Mutating a nanobody against a Nudix hydrolase

A tryptophan sits on a strand of our target, a Nudix hydrolase domain-containing protein, with the third binding loop (CDR3) of a nanobody resting against it. Nearby lie more aromatic side chains and an acidic stretch of chain. All structures here are computed, and all effects on binding are predictions that no experiment has checked.

Target: MVKRFALGWVLSSVPQDDDPQAWIMVRNSQRGWELPGGWVEDGERPEEAALRELFEETGLLGRATHVHSDFFENGDLVRIVVGDEPSPIGWESSDHAIVEVGWCLEIPELQDWEESEIQRAIDHDWSVSEPLSSSS

Starting nanobody: QVQLVESGGGLVQAGGSLRLSCAASGINFDDYVMAWYRQDPGKQRALVARINVGGTTDYDDSVKGRFTISRDNAKNTVHLQMNSLKPEDTAVYYCNARFKYPDLEYWGQGTQVTVSS

Modelled complex:
Amino acid sequence: MVKRFALGWVLSSVPQDDDPQAWIMVRNSQRGWELPGGWVEDGERPEEAALRELFEETGLLGRATHVHSDFFENGDLVRIVVGDEPSPIGWESSDHAIVEVGWCLEIPELQDWEESEIQRAIDHDWSVSEPLSSSS
Amino acid sequence: QVQLVESGGGLVQAGGSLRLSCAASGINFDDYVMAWYRQDPGKQRALVARINVGGTTDYDDSVKGRFTISRDNAKNTVHLQMNSLKPEDTAVYYCNARFKYPDLEYWGQGTQVTVSS
Repeated sequence: MVKRFALGWVLSSVPQDDDPQAWIMVRNSQRGWELPGGWVEDGERPEEAALRELFEETGLLGRATHVHSDFFENGDLVRIVVGDEPSPIGWESSDHAIVEVGWCLEIPELQDWEESEIQRAIDHDWSVSEPLSSSS
Repeated sequence: QVQLVESGGGLVQAGGSLRLSCAASGINFDDYVMAWYRQDPGKQRALVARINVGGTTDYDDSVKGRFTISRDNAKNTVHLQMNSLKPEDTAVYYCNARFKYPDLEYWGQGTQVTVSS
């Protein structure tokens, strides 16, 4: 069985004037800026993994709204909405692998990731992705 | 099974050249950041050169202008061209593959480079 991963496309529910919307990124000490996320564990759905990793890496609590399966080879992209208001000031993670967390309005300087990968997520049409139940 | 197999090491005179090769199998090579590290006796492995999935390179200051990392995604290989070799370049050189999304990392067995004066 091929192990799968899930990454979060994390947006704010607070209305923003500008386009594009701000999204969350984390700066990994070894890989540079990337989307939050990680491996899907046994018995876990991809949206559960993405939400778990988001909290561990950023401290943010969110609600998953959509999953796009196989957005990456063996990996899913999960649309997550948090109630927090975007701010230009980043913060520290309790996860030792993450040296910085921040809201982005433009793609930061990357190390391991390519700009085209982030741009693909920016441009993604979520109406073609699997919606998730909003009922708790 | 993932394997990284280095070749091209050996003994060379100072000022000479070597070309290291690393053949990768068992991974989707295009999704890995490839790197060469070297290890001096009694020390930890140190980055020599790195090439990301898009071909962007980064080098340790001590090898800039002398070493060139390259990758061939069609052949699943990464190379290190080492020119103007110095005795201080003597080390075991390791191929490294790091997955660009979640943490996952593989190492080769290492190949000895010895530069005599």

Numbering runs sequentially along each chain, without an antibody scheme. Mutations are always in the binder, and each variant is built on and compared with the baseline, the best design so far.

Q: In CDR2, Asn52 hydrogen-bonds to the target's Gln111 backbone and touches Asp112. In CDR3, Lys100 bonds to target Trp113 and pairs with Glu117. What does Asn52Arg/Lys100Arg do?

A: The predicted effect is positive, and both mutations enter the baseline. Arg52 bonds to the target backbone at Leu110, Gln111 and Trp113, while Arg100 keeps the salt bridge and lies against Asp112 and Trp113. Arginine's reach and multiple hydrogen-bond donors probably suit this acidic loop, though neither mutation is tested alone.

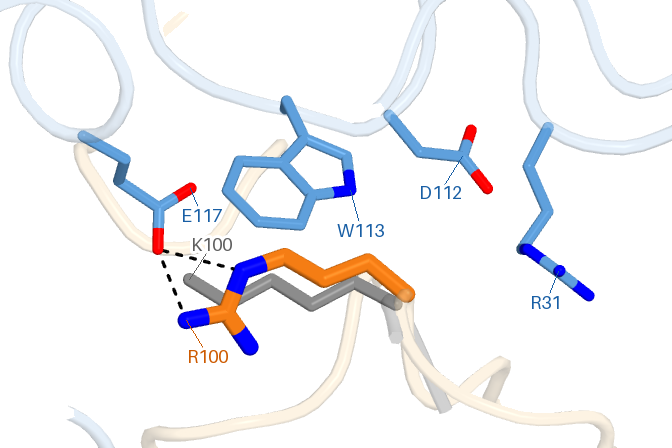
Lys100Arg, with the old side chain gray, the new one orange, and target Arg31, Asp112, Trp113 and Glu117 blue. These views use one predicted model apiece and draw its polar contacts as dashes; a bond that most other predictions lack is treated as absent in the text.

Q: In CDR3, Arg98 contacts target Gln30 and Arg31 and pairs with Asp112, while Asp103 forms a salt bridge to that same Arg31. How does Arg98Lys/Asp103Glu fare?

A: The predicted effect is strongly negative. No reliable pose emerges, so contacts cannot explain it. Both charges are preserved, which suggests that side-chain shape matters.

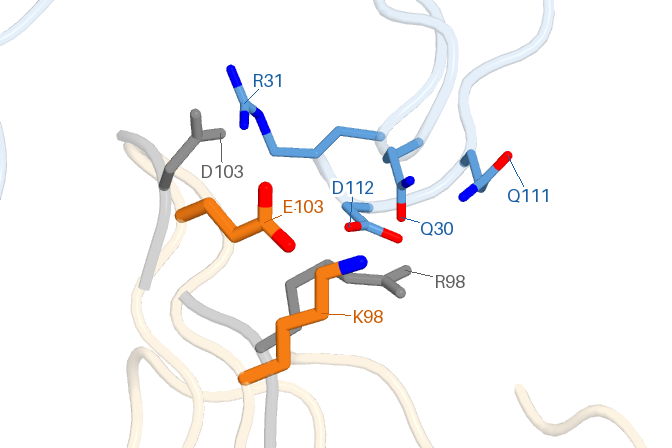
Arg98Lys/Asp103Glu beside target Gln30, Arg31, Gln111 and Asp112.

Q: Arg52 holds the target loop's backbone, and Leu104 in CDR3 leans on target Trp39. What about Arg52Asn/Leu104Phe?

A: This has a large negative predicted effect. Asn52 reaches only target Glu114, and Phe104 finds no lasting partner. Asparagine seems too short to replace arginine's backbone bonds, and the lost tryptophan contact may add to the cost.

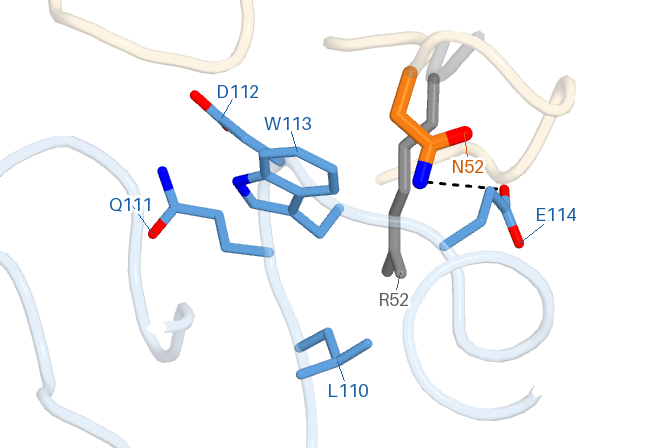
Arg52Asn along the target loop from Leu110 to Glu114.

Q: Thr56 in CDR2 hydrogen-bonds to target Glu114, and Pro102 in CDR3 sits against target Phe5, Gly38 and Trp39. What follows from Thr56Ile/Pro102Ala?

A: The predicted effect is strongly positive, making this the baseline. Ile56 has no stable contact, and Ala102 retains Gly38 and Trp39. Target Glu114 now pairs with binder Arg52 and touches binder Val53. Removing threonine may free that glutamate, or alanine may let CDR3 settle differently; the contributions cannot be separated.

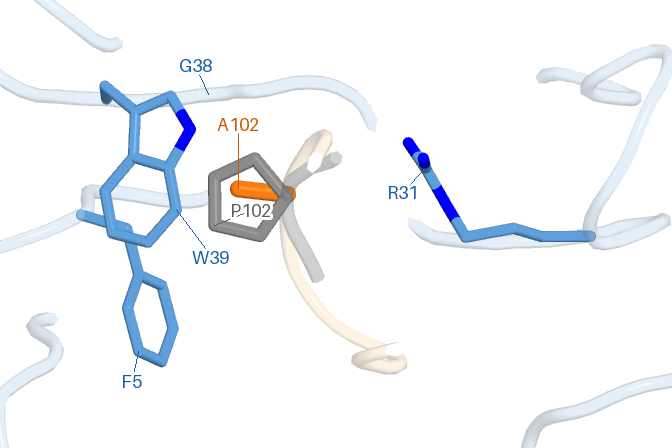
Pro102Ala near target Phe5, Arg31, Gly38 and Trp39.

Q: Arg52 now pairs with target Glu114 and Glu115, and Arg100 with target Glu117. What happens with Arg52Val/Arg100Thr?

A: The prediction is sharply negative. Neither new residue keeps a steady contact, and the nanobody shifts. These short, neutral side chains presumably cannot anchor it to the acidic stretch.

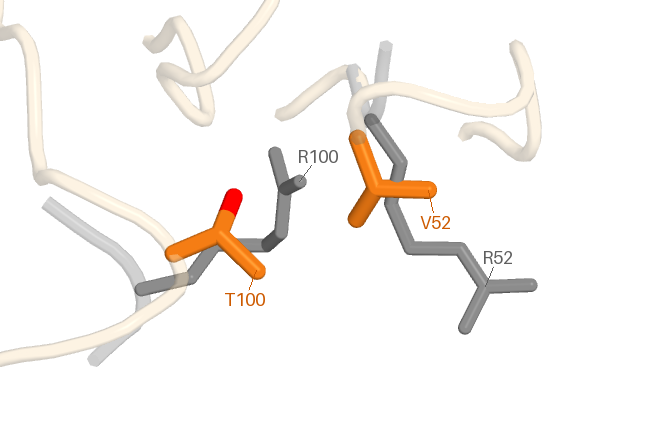
Arg52Val/Arg100Thr, with the old binder overlaid on the new pose.

Q: The backbone of Gly54 in CDR2 bonds to target Glu114. Tyr101 in CDR3 nestles among target Phe5, Leu7, Phe72 and Trp113 and hydrogen-bonds to Glu117. How does Gly54His/Tyr101Phe compare?

A: Its predicted effect is negative. His54 touches Glu114 without the bond, and Phe101 keeps its aromatic neighbors but loses Leu7 and the Glu117 bond. Either missing hydrogen bond could matter.

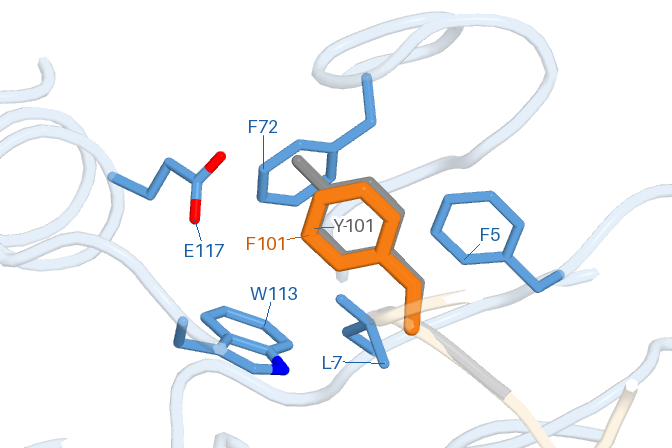
Tyr101Phe among target Phe5, Leu7, Phe72, Trp113 and Glu117.

Q: With Gly54 bonded to target Glu114 and Ala102 against target Gly38 and Trp39, what does Gly54Arg/Ala102Lys bring?

A: A strongly negative predicted effect. Arg54 keeps the backbone bond, and Lys102 gains salt bridges to target Glu34 and Glu57 but approaches the positive Arg31. Repulsion and the cost of burying a charge may outweigh the new pairs.

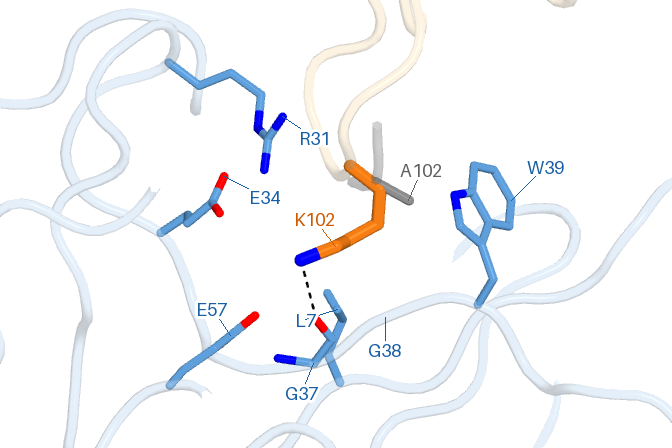
Ala102Lys with target Arg31, Glu34, Trp39 and Glu57.

Q: Arg50 in CDR2 touches target Gln111, and Asp103 pairs with target Arg31. What comes of Arg50Met/Asp103Asn?

A: The effect is predicted to be negative. Met50 still touches Gln111, and Asn103 keeps a backbone bond to target Trp39 but loses the salt bridge. That lost charge pair is a plausible cause.

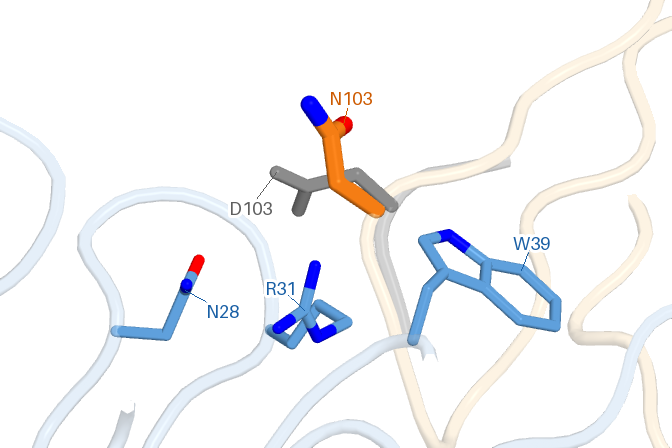
Asp103Asn near the target's Asn28, Arg31 and Trp39.

Q: Arg52 grips the target's acidic loop, and Tyr101 occupies its aromatic pocket. What does Arg52Asn/Tyr101Arg change?

A: The predicted effect is large and negative. Asn52 bonds only to the target's Gln111 backbone. Arg101 pairs with target Glu117 but loses Leu7 and Trp113, suggesting that a charge replaces the ring poorly.

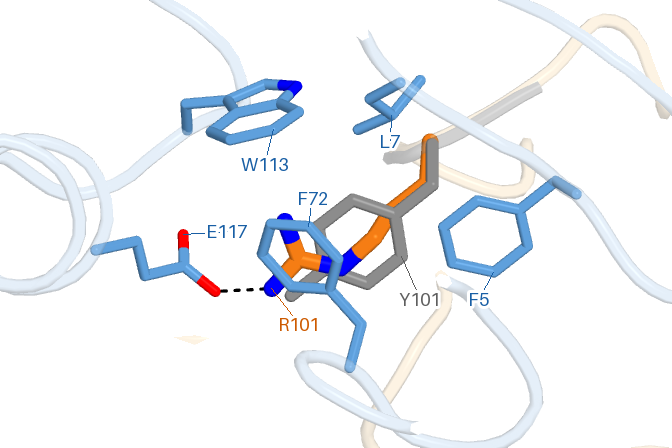
Tyr101Arg among target Phe5, Leu7, Phe72, Trp113 and Glu117.

Q: Gly54 bonds to target Glu114, while Glu105 in CDR3 only grazes target Gln30. How about Gly54Phe/Glu105Gly?

A: Here the prediction is strongly negative. The pose moves, neither new residue holds a contact, and binder Arg52 loses its Glu114 salt bridge. The ring may crowd CDR2, or glycine may loosen CDR3.

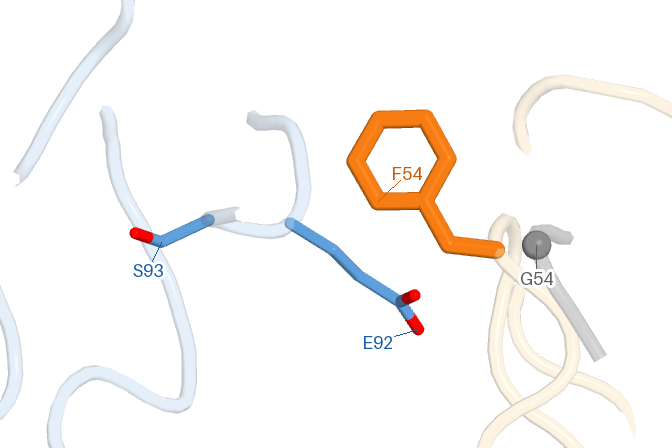
Gly54Phe near target Glu92 and Ser93, with the old binder overlaid on the new pose.

Q: Arg50 rests on target Gln111, while Asp58, also in CDR2, has no regular partner. What does Arg50Thr/Asp58Asn do?

A: The predicted effect is positive, and both mutations join the baseline. Neither new residue steadily touches the target, and binder Arg98 loses its bond to target Gln30, so the contacts leave the gain unexplained.

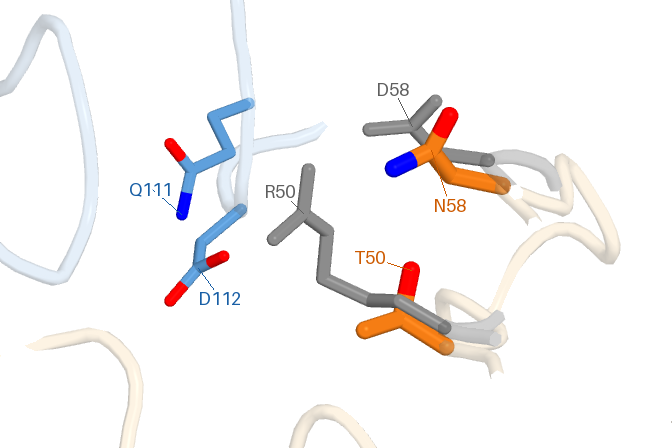
Arg50Thr/Asp58Asn with target Gln111 and Asp112.

Q: The binder's Asn28, in CDR1, hydrogen-bonds to target Glu73, and Arg98 pairs with target Asp112. How does Asn28Arg/Arg98Ile turn out?

A: Strongly negative, by prediction, with no dependable pose to inspect. Isoleucine cannot form the salt bridge, which may contribute.

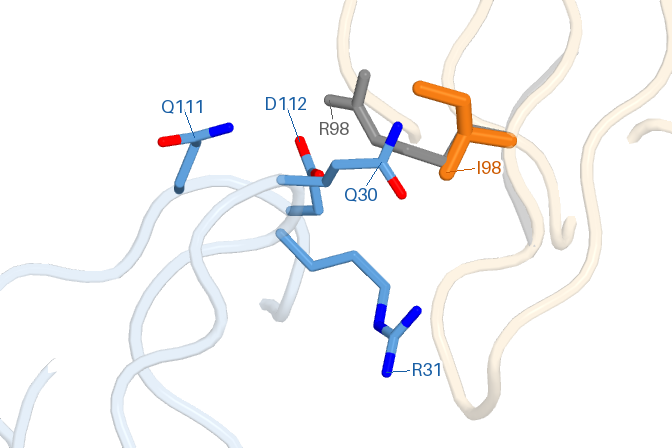
Arg98Ile beside target Gln30, Arg31, Gln111 and Asp112.

Q: Arg52 bonds along the target loop, and Ala102 meets target Gly38 and Trp39. What happens with Arg52Tyr/Ala102Gln?

A: The predicted effect is negative. Tyr52 merely rests on target Gln111, while Gln102 adds contact with target Phe5 and a bond to the Gly37 backbone. Those gains apparently fail to offset arginine's lost bonds.

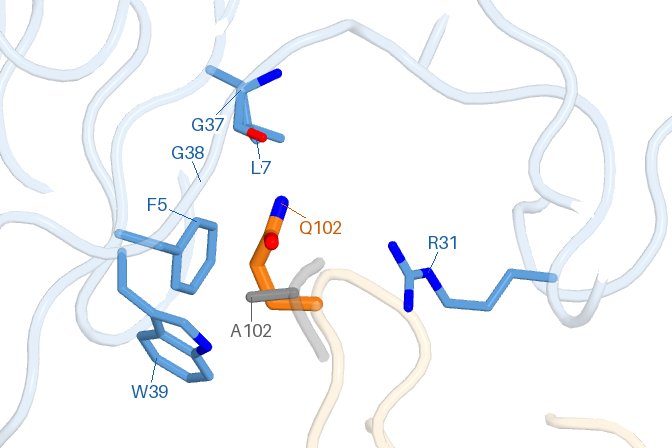
Ala102Gln near target Phe5, Gly37, Gly38 and Trp39.

Q: From those same baseline contacts, Arg52Asn/Ala102Pro restores two starting residues. What is the result?

A: A large negative effect is predicted. The pose is too uncertain to read, but the result fits the idea that at least one of the replaced residues matters.

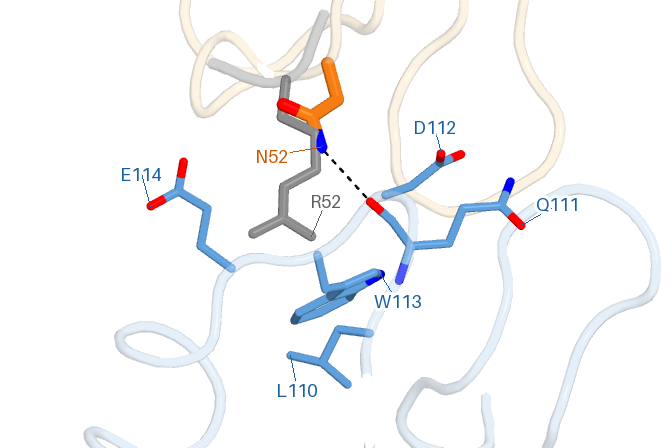
Arg52Asn with target Leu110 through Glu114.

Q: Arg52 pairs with target Glu114, and Glu105 brushes target Gln30. How does Arg52Val/Glu105Pro fare?

A: Its predicted effect is strongly negative. Val52 scarcely reaches target Gln111, Pro105 has no stable partner, and binder Arg100 and Ala102 lose some packing. Losing arginine's hold is a likely cause, though proline may also distort CDR3.

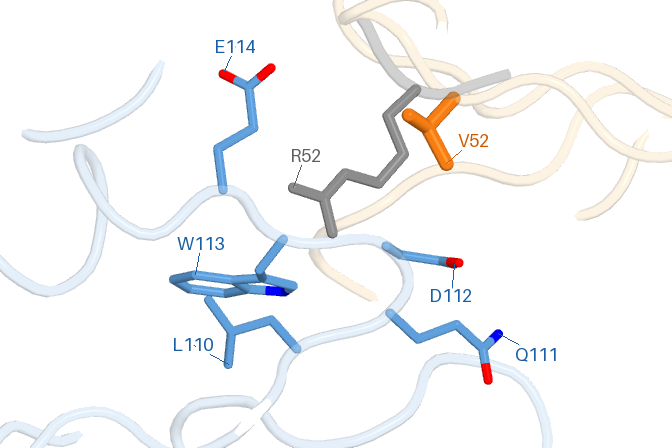
Arg52Val with target Leu110 through Glu114.

Q: Arg100 and Tyr101 both contact target Trp113 and Glu117. What if they trade places, as Arg100Tyr/Tyr101Arg?

A: The predicted effect is heavily negative, and no trustworthy pose results. Composition is unchanged, so the placement of charge and ring probably matters.

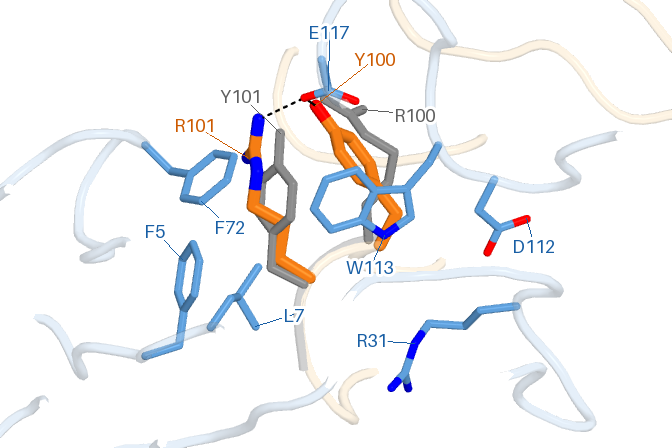
Arg100Tyr/Tyr101Arg with target Phe5, Phe72, Asp112, Trp113 and Glu117.

The best design overall carries Arg50Thr/Asn52Arg/Thr56Ile/Asp58Asn/Lys100Arg/Pro102Ala. Relative to the start, the predicted effect is strongly positive, and the interface is modeled with confidence.

Final nanobody: QVQLVESGGGLVQAGGSLRLSCAASGINFDDYVMAWYRQDPGKQRALVATIRVGGITNYDDSVKGRFTISRDNAKNTVHLQMNSLKPEDTAVYYCNARFRYADLEYWGQGTQVTVSS

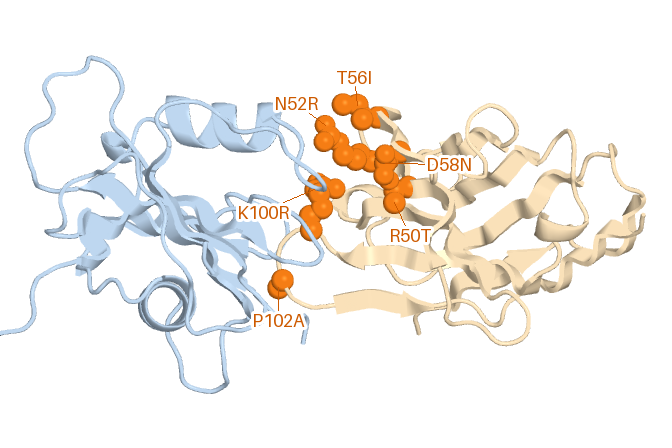
The final complex, with the target pale blue, the binder pale orange, and side chains that differ from the start as orange spheres.

The predictions favor binder arginines at 52, 98 and 100, paired with target Glu114, Asp112 and Glu117 respectively, with Arg52 also bonding to the loop's backbone. They favor Tyr101 for the target's aromatic pocket and Asp103 opposite target Arg31. Around target Trp39, the binder keeps hydrophobic Phe99 and Leu104 and a small Ala102, while its Gly54 fits beside target Glu114.

Because mutations come in pairs, these preferences are inferences. Still, the predictions argue against replacing those arginines or Tyr101, altering Asp103, or putting long or bulky side chains at 54 and 102, even when they add contacts.